The target is an NTR domain-containing protein from oysters (Ostreidae). The site considered here spans helices, strands and loops, with a mix of nonpolar, polar and charged residues.

Target sequence: MVYLCVLVGLSSMITQTLCCKCPTLTREQQFCNSDFSLVGKPVGKFLTNDKNSTVHVIQVRLFNHLPLNVGPHYIELESPISQTGCGIQLEIGHDYVFNAIFLGGIRGKITKCGWNEKWAEVPEVLRRPLLMNSIPCPEVLNPAQIEAFFDYHN

The starting design is a helical minibinder of 88 residues: QNQQILRLFRKFIREFKEGDSEERKKLIEEAIKFAENSDDELLKEFAKELKKEAGKGDDFKVLRLMVRYYIRFARKNNLSYNFYELLQ

The two are predicted to dock like this:
Amino acid sequence: MVYLCVLVGLSSMITQTLCCKCPTLTREQQFCNSDFSLVGKPVGKFLTNDKNSTVHVIQVRLFNHLPLNVGPHYIELESPISQTGCGIQLEIGHDYVFNAIFLGGIRGKITKCGWNEKWAEVPEVLRRPLLMNSIPCPEVLNPAQIEAFFDYHN
Amino acid sequence: QNQQILRLFRKFIREFKEGDSEERKKLIEEAIKFAENSDDELLKEFAKELKKEAGKGDDFKVLRLMVRYYIRFARKNNLSYNFYELLQ
């Protein structure tokens, strides 16, 4: 629920979208809109130089689609600190599924609008398709919706 | 073959990272031609996105686009890839 952030919308309904307001998407759609996926465990974090984002260091358990097992051992996942940036908090030591936007190097971006949650909370019906790389991604995804969701200029 | 297409994608990414500005411009044009001549709808979408970036000089955005469609093509076709090789 993001209605606690509607204070900005006092003048009009348009301005109240300045709080974190995510498109309504299924986990499959959030997966298909991301650049890469992994299962991993947060082990530490640091701030970006401008202090607007937290960079989470993730110990990778599974990277995208195995079996070649040649993915990185650690990935850095950047998340905005602010509520208006749709930042996400992570608990150290828990396995998560992450679906991130590629930022270059070993760095990706995650927000609460993407499919990023504790592995234990992922429905069993989705765990196997994710691990087997069998989640279908329809070709008719809306590009504008994707761009608004992940901010390709970051 | 889809694996050969994935290897060509990886070659585009590597050469783009290593090239100077003129080599990068030529590579963008080459990648567009390859992708738009494909029967694959994902590659046609890649070509459209590259055309939007052609001539703008935003090499970071072009590299992001190449990596994104590399991964999407691999996902669509259940292909494996080495993420570290994309970074090199």
């Amino acid at each position: 629920m993001v209605y606690l952030c509607v204070l900005v919308g006092l003048s009009s309904m348009i301005t109240q979208t300045l709080c974190c307001k995510c498109p309504t998407l299924t986990r499959e759609q959030q997966f298909c809109n991301s650049d890469f996926s992994l299962v991993g465990k947060p082990v530490g974090k640091f701030l970006t130089n401008d202090k607007n984002s937290t960079v989470h260091v993730i110990q990778v358990r599974l990277f995208n689609h195995l079996p070649l097992n040649v993915g990185p051992h650690y990935i850095e996942l950047e998340s905005p600190i602010s509520q208006t940036g749709c930042g996400i908090q992570l608990e150290i030591g828990h396995d998560y599924v992450f679906n991130a936007i590629f930022l270059g190097g070993i760095r990706g971006k995650i927000t609460k609008c993407g499919w990023n949650e504790k592995w234990a909370e992922v429905p069993e019906v989705l765990r196997r398709p994710l691990l087997m790389n069998s989640i279908p991604c329809p070709e008719v995804l809306n590009p504008a919706q994707i761009e608004a969701f992940f901010d390709y200029h970051n | 073959q889809n694996q050969q297409i994935l290897r060509l994608f990886r070659k585009f990414i590597r050469e783009f990272k290593e090239g100077d500005s003129e080599e990068r411009k030529k590579l963008i044009e080459e990648a567009i031609k390859f992708a738009e001549n494909s029967d694959d709808e994902l590659l046609k979408e890649f070509a459209k996105e590259l055309k939007k970036e052609a001539g703008k000089g935003d090499d970071f955005k072009v590299l992001r686009l190449m990596v994104r469609y590399y991964i999407r093509f691999a996902r669509k076709n259940n292909l494996s890839y080495n993420f570290y090789e994309l970074l090199q």

All structures and binding effects described here are computed, and none has been tested at the bench. Each variant is made from the best design so far, called the reference, and compared with it. Edits are always to the binder.

Variant 1 changes Arg68 to Leu in helix 4. The starting design cannot be placed reliably on the target, so the arginine has no known partner. The variant ranks worse. It also lacks a dependable pose, and no contact explains the cost of trading a charge for a nonpolar side chain.

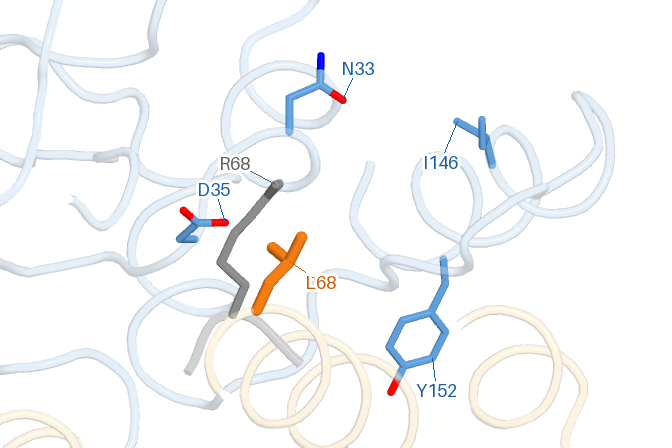
Arg68 to Leu, with the old side chain in gray, the new one in orange, and target Asn33, Asp35, Ile146 and Tyr152 in blue. Dashes in these pictures mark polar contacts in a single prediction; a bond that most other predictions lack is treated as absent in the text.

Variant 2 combines Ala74 to Ile in helix 4 with Leu87 to Met in helix 5, neither position having defined contacts. Predicted affinity falls. The binding mode stays uncertain, and the loss cannot be assigned to either edit.

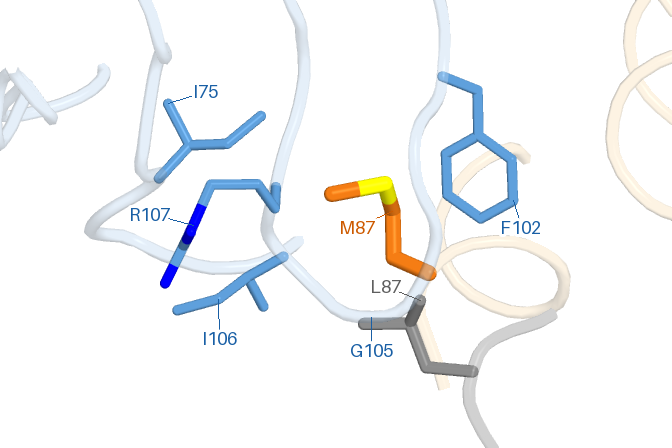
Leu87 to Met, with target Ile75, Phe102 and Ile106.

Variant 3 changes Glu41 to Gln in helix 3, again with no established partner. The ranking is essentially unchanged, and the starting design remains the reference. With the pose still unresolved, this negative charge appears to matter little.

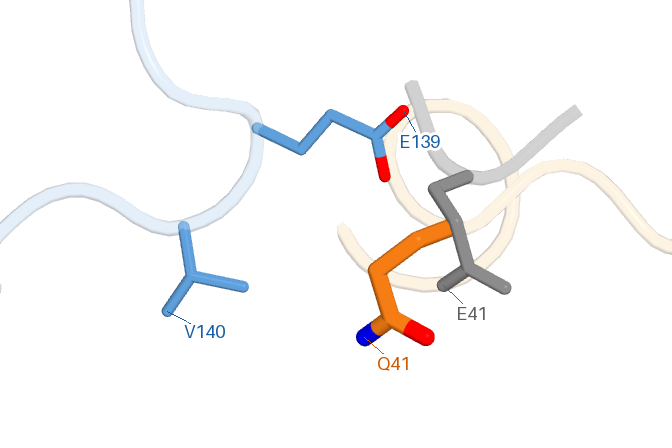
Glu41 to Gln, with target Glu139 and Val140.

Variant 4 carries Glu49 to Gln in helix 3, Arg75 to Pro in helix 4 and Asn82 to Gln in a loop, all at positions without assignable contacts. It is inferior by the score, and no reliable pose emerges. Proline lacks the backbone NH that a helix needs and may disturb helix 4, but its effect is not isolated.

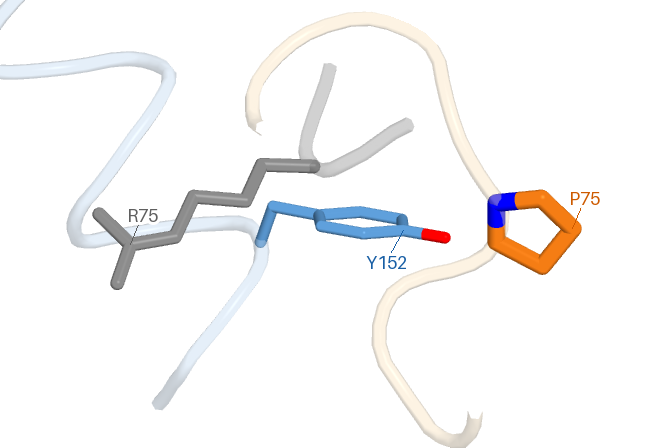
Arg75 to Pro, with target Tyr152 and the old binder laid onto the new pose.

Variant 5 changes Leu87 to Ala, shortening a helix 5 side chain whose partners are undetermined. Predicted binding stays about level, and the edit is not kept. The placement is still too uncertain to interpret.

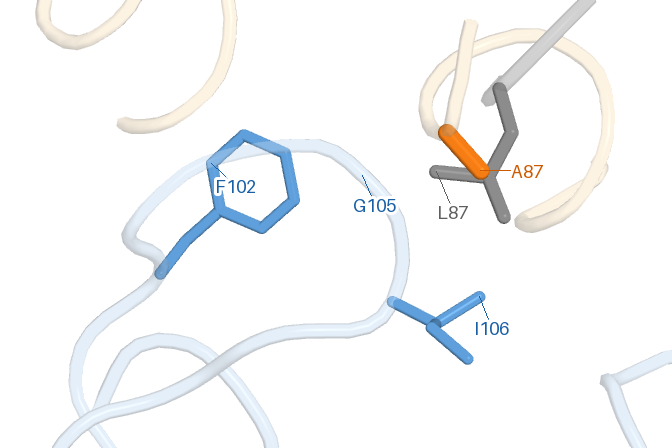
Leu87 to Ala, with target Phe102, Gly105 and Ile106.

Variant 6 changes Arg75 to Lys in helix 4, along with Phe83 to Tyr and Tyr84 to Phe in helix 5. None of the old residues has a known contact. The variant ranks far better and becomes the reference, carrying all three edits forward.

The binder now has a defined pose. Lys75 hydrogen bonds to the backbone of target Phe31 and Ser34 and to the Ser34 side chain, and rests against Phe31. Tyr83 meets target Phe102, while Phe84 sits among target Phe63, Leu66, Pro72, Ile75 and Ile106. Lysine's compact ammonium group may fit the backbone carbonyls better than arginine's broad guanidinium, and a ring without a hydroxyl plausibly suits the nonpolar surroundings of position 84. The gain cannot be credited to any one edit.

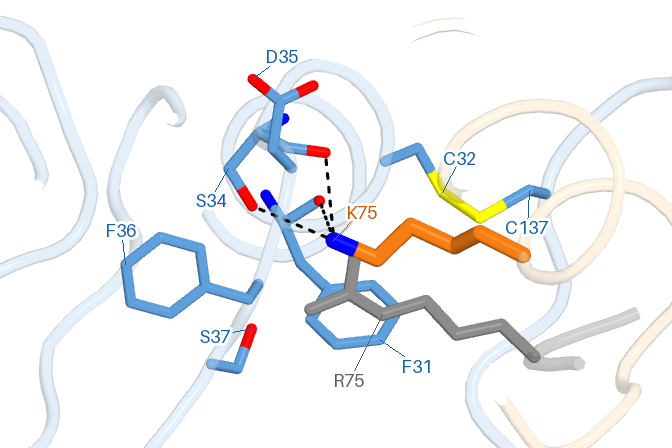
Arg75 to Lys, with target Phe31, Cys32, Ser34, Asp35 and Cys137.

Variant 7 changes Tyr83 to Leu, replacing the ring that lies against target Phe102. Predicted affinity rises sharply, and this design is the new reference. Leu83 keeps the Phe102 contact and also touches target Asp35. As the pose shifts, Lys75 reaches target Cys137, binder Ser80 hydrogen bonds to the backbone of target His65, and binder Arg64 leaves target Phe102 and Leu103 for Phe150. The smaller side chain probably lets the binder seat more snugly.

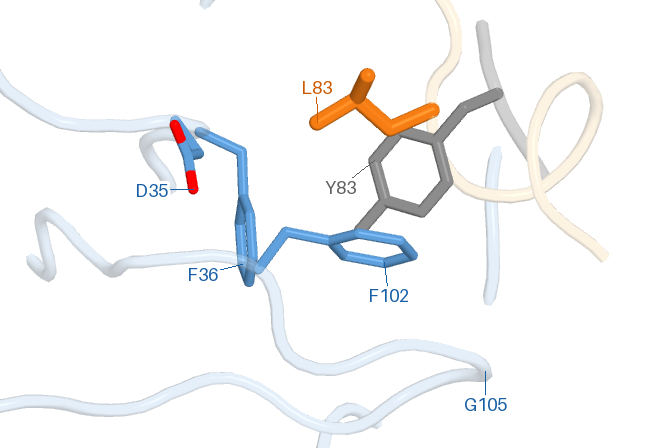
Tyr83 to Leu, with target Asp35, Phe36, Phe102 and Gly105.

Variant 8 pairs Leu42 to Glu in helix 3 with Tyr81 to Lys in the loop before helix 5. Leu42 only grazes target Glu139. Tyr81 hydrogen bonds to the backbone of target Asp35, lies against target His65 and bonds to that histidine through its own backbone. The pair is predicted to weaken binding greatly.

Glu42 has no lasting partner, and Lys81 touches His65 without the hydrogen bonds. The binder moves, gaining a salt bridge from its Lys61 to target Asp151 but losing the bonds from Lys75 to the target backbone. Loss of the tyrosine's network is a likely cause, though an added negative charge near target Glu139 could contribute.

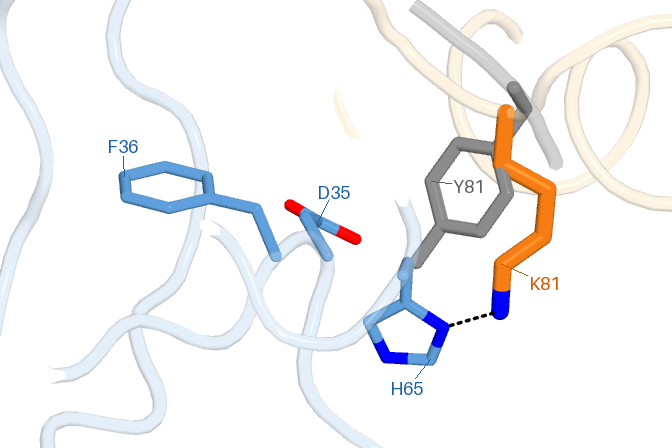
Tyr81 to Lys, with target Asp35, Phe36 and His65.

Variant 9 changes Val67 to Gly at a helix 4 position with no persistent target contact. It ranks far worse. Glycine makes no regular contact either, and binder Arg64 loses its hold on target Phe150. That change hardly explains so large a drop; the flexible glycine may instead destabilize the helix or its packing within the binder.

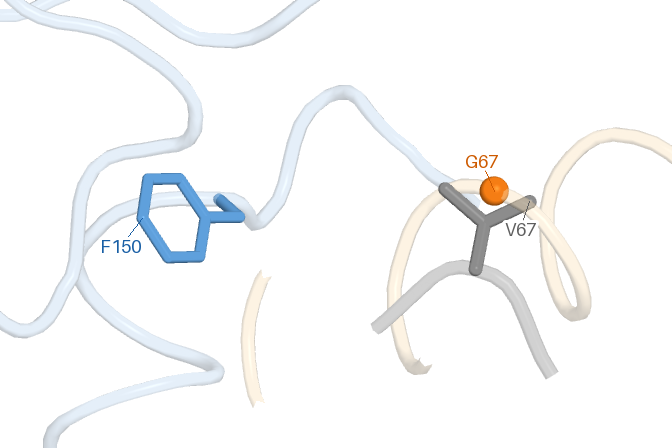
Val67 to Gly, with target Phe150.

Variant 10 changes Asp40 to Ser in a loop and Glu45 to Ile in the adjoining helix 3. Asp40 sits close to the like charge of target Glu139, which Glu45 just brushes. The variant is superior by the score, and both edits enter the reference.

Ser40 hydrogen bonds to Glu139, and Ile45 rests on target Leu141. In the adjusted pose, binder Leu79 bonds through its backbone to target His65, while binder Arg64, Asn78 and Ser80 lose contacts with target Phe150, Asn133 and His65, respectively. Relief of repulsion and new nonpolar contact are both plausible reasons, and this variant does not separate them.

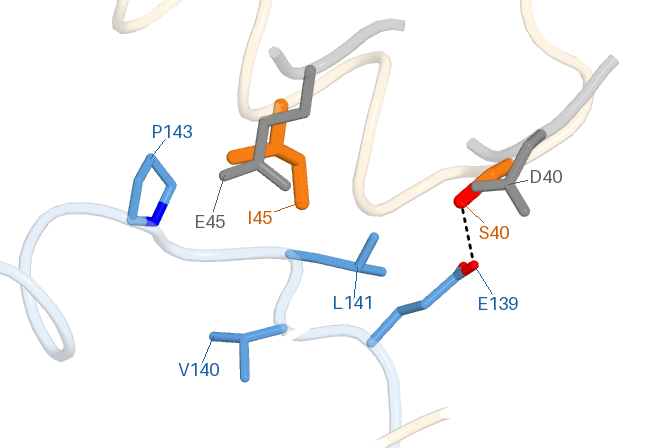
Asp40 to Ser and Glu45 to Ile, with target Glu139, Val140, Leu141 and Pro143.

Variant 11 combines Lys75 to Asp with Leu79 to Phe. The lysine hydrogen bonds to target Phe31 and Ser34 and lies against target Cys32, His65 and Cys137, while the loop residue Leu79 makes its backbone bond to His65. Predicted affinity falls steeply, and the binder can no longer be placed with confidence. A short, negative aspartate cannot donate hydrogen bonds to carbonyls, which makes it the likelier cause, although the bulkier Phe79 may share responsibility.

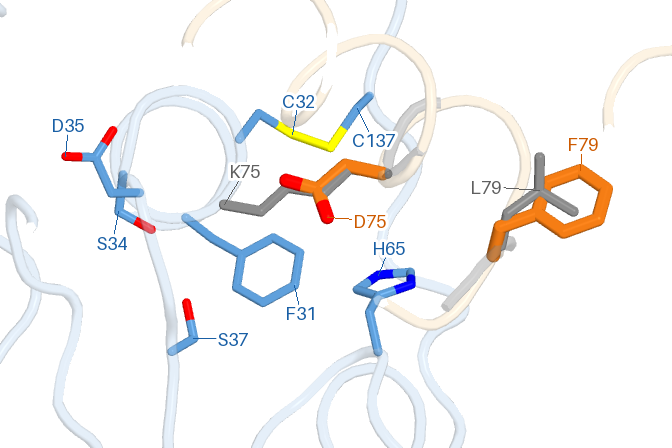
Lys75 to Asp and Leu79 to Phe laid onto the earlier design's pose, with target Phe31, Ser34, His65 and Cys137.

Variant 12 changes Glu41 to Pro in helix 3 and Arg64 to Val in helix 4. Glu41 touches target Glu139 and hydrogen bonds to it through the backbone, whereas Arg64 has only marginal contact with target Asn154. The result is far inferior by the score. Val64 meets target Phe102 and Leu103 in a shifted pose, but Pro41 and binder Leu42 both disengage from Glu139, and Leu79 loses its bond to target His65. Proline's missing NH could account for the loss at Glu139, though the two edits are not tested apart.

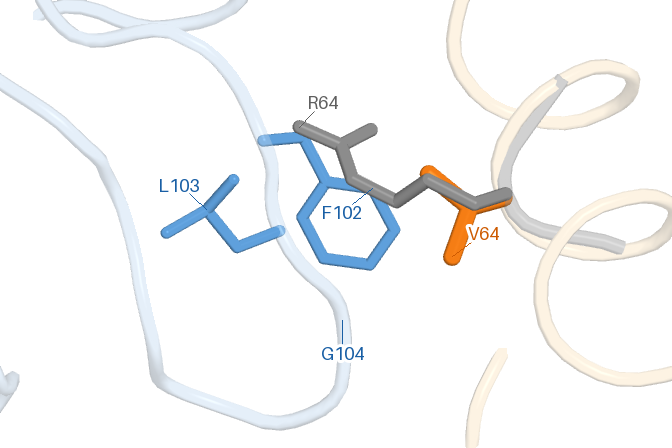
Arg64 to Val, with target Phe102, Leu103 and Gly104 and the old binder laid onto the new pose.

Variant 13 changes Phe84 to Leu, where the ring now lies among target Phe36, Phe63, Pro72, Ile75 and Phe102. This edit is predicted to weaken binding substantially. Leu84 touches only target His73, and the displaced binder loses the links from its Leu42 and Lys76 to target Glu139. New contacts, including a salt bridge from binder Arg68 to target Asp35, do not compensate. Leucine apparently lacks the size and flat shape to fill this largely aromatic pocket.

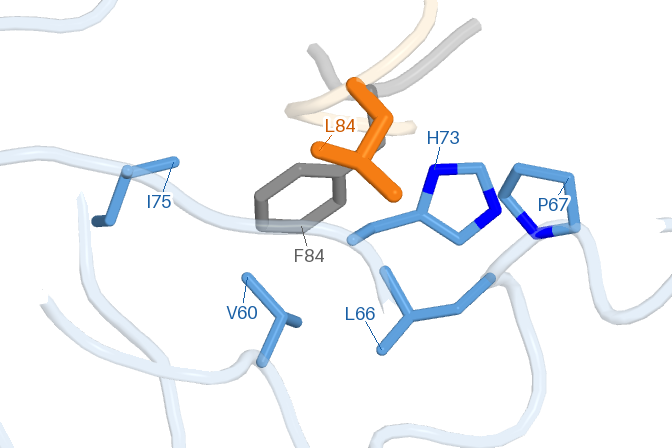
Phe84 to Leu, with target Leu66, His73 and Ile75 and the old binder laid onto the new pose.

Variant 14 changes Tyr81 to Met, at the loop position that hydrogen bonds to the backbones of target Asp35 and His65. It ranks far below the reference. Methionine still leans on His65 but makes neither bond. Binder Leu83 gains target Phe36, while Lys75 slips from target Cys32 and Cys137 and Leu79 loses its His65 bond. Together with the earlier lysine at position 81, this suggests that touching His65 is not enough, and that tyrosine's ring and hydroxyl hold the loop in register.

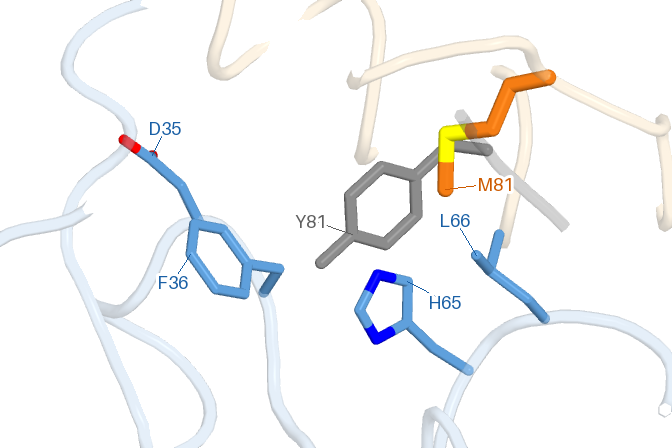
Tyr81 to Met, with target Asp35, Phe36, His65 and Leu66.

Variant 15 carries Gln3 to Glu in helix 1, Ile71 to Leu in helix 4 and Leu87 to Val in helix 5. Gln3 has no consistent partner, Ile71 touches target Asp35, and Leu87 touches target Phe102. Predicted affinity falls by a large margin.

Glu3 stays out of the interface, while Leu71 and Val87 keep the old partners and add target Phe102 and Gly105, respectively. Helix 4 gains other contacts as the pose shifts, but Leu42 and Leu79 lose their backbone bonds to target Glu139 and His65. The new side-chain shapes may draw the binder away from these polar anchors, though no single edit can be blamed.

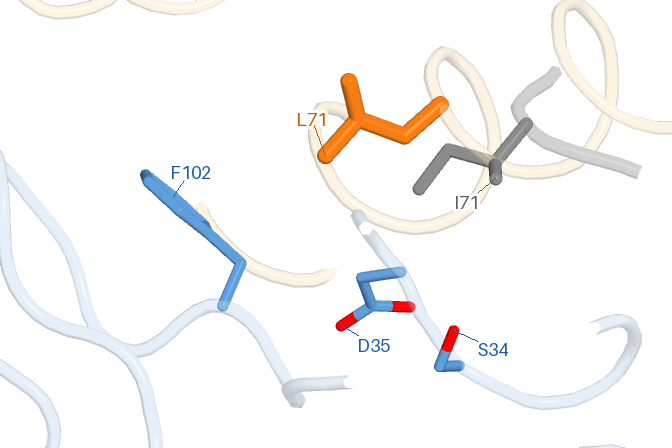
Ile71 to Leu, with target Ser34, Asp35 and Phe102.

The best design overall is variant 10, which ranks far better than the start and has a confidently predicted interface. It carries Asp40 to Ser, Glu45 to Ile, Arg75 to Lys, Phe83 to Leu (by way of Tyr) and Tyr84 to Phe.

Final sequence: QNQQILRLFRKFIREFKEGDSEERKKLIEEAIKFAENSDSELLKIFAKELKKEAGKGDDFKVLRLMVRYYIRFAKKNNLSYNLFELLQ

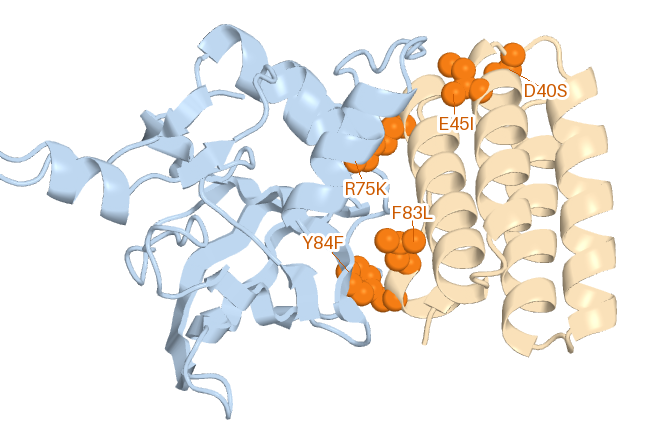
The whole final complex, with the target in pale blue, the binder in pale orange and side chains that differ from the start as orange spheres.

Against this target, the predictions favor a nonpolar anchor flanked by well-placed hydrogen bonds. Binder position 84 is best served by phenylalanine, in the pocket of target Phe36, Phe63, Pro72, Ile75 and Phe102. Beside it, leucine is preferred to tyrosine at 83 and joins Leu87 against target Phe102. Tyrosine at 81 ties the loop to target Asp35 and His65. Lysine at 75 supplies a positive donor to the backbone of target Phe31 and Ser34, while a small neutral donor at 40 and a nonpolar side chain at 45 suit target Glu139 and Leu141, although the evidence for these three positions comes from combined edits.

The predictions disfavor glycine at 67, leucine at 84 and flexible replacements for Tyr81. Less certainly, they argue against acidic residues at 40, 42, 45 and 75 and proline at 41 or 75. Extra packing on target Phe102 is not favored when it comes with the loss of the binder's backbone hydrogen bonds to target Glu139 and His65.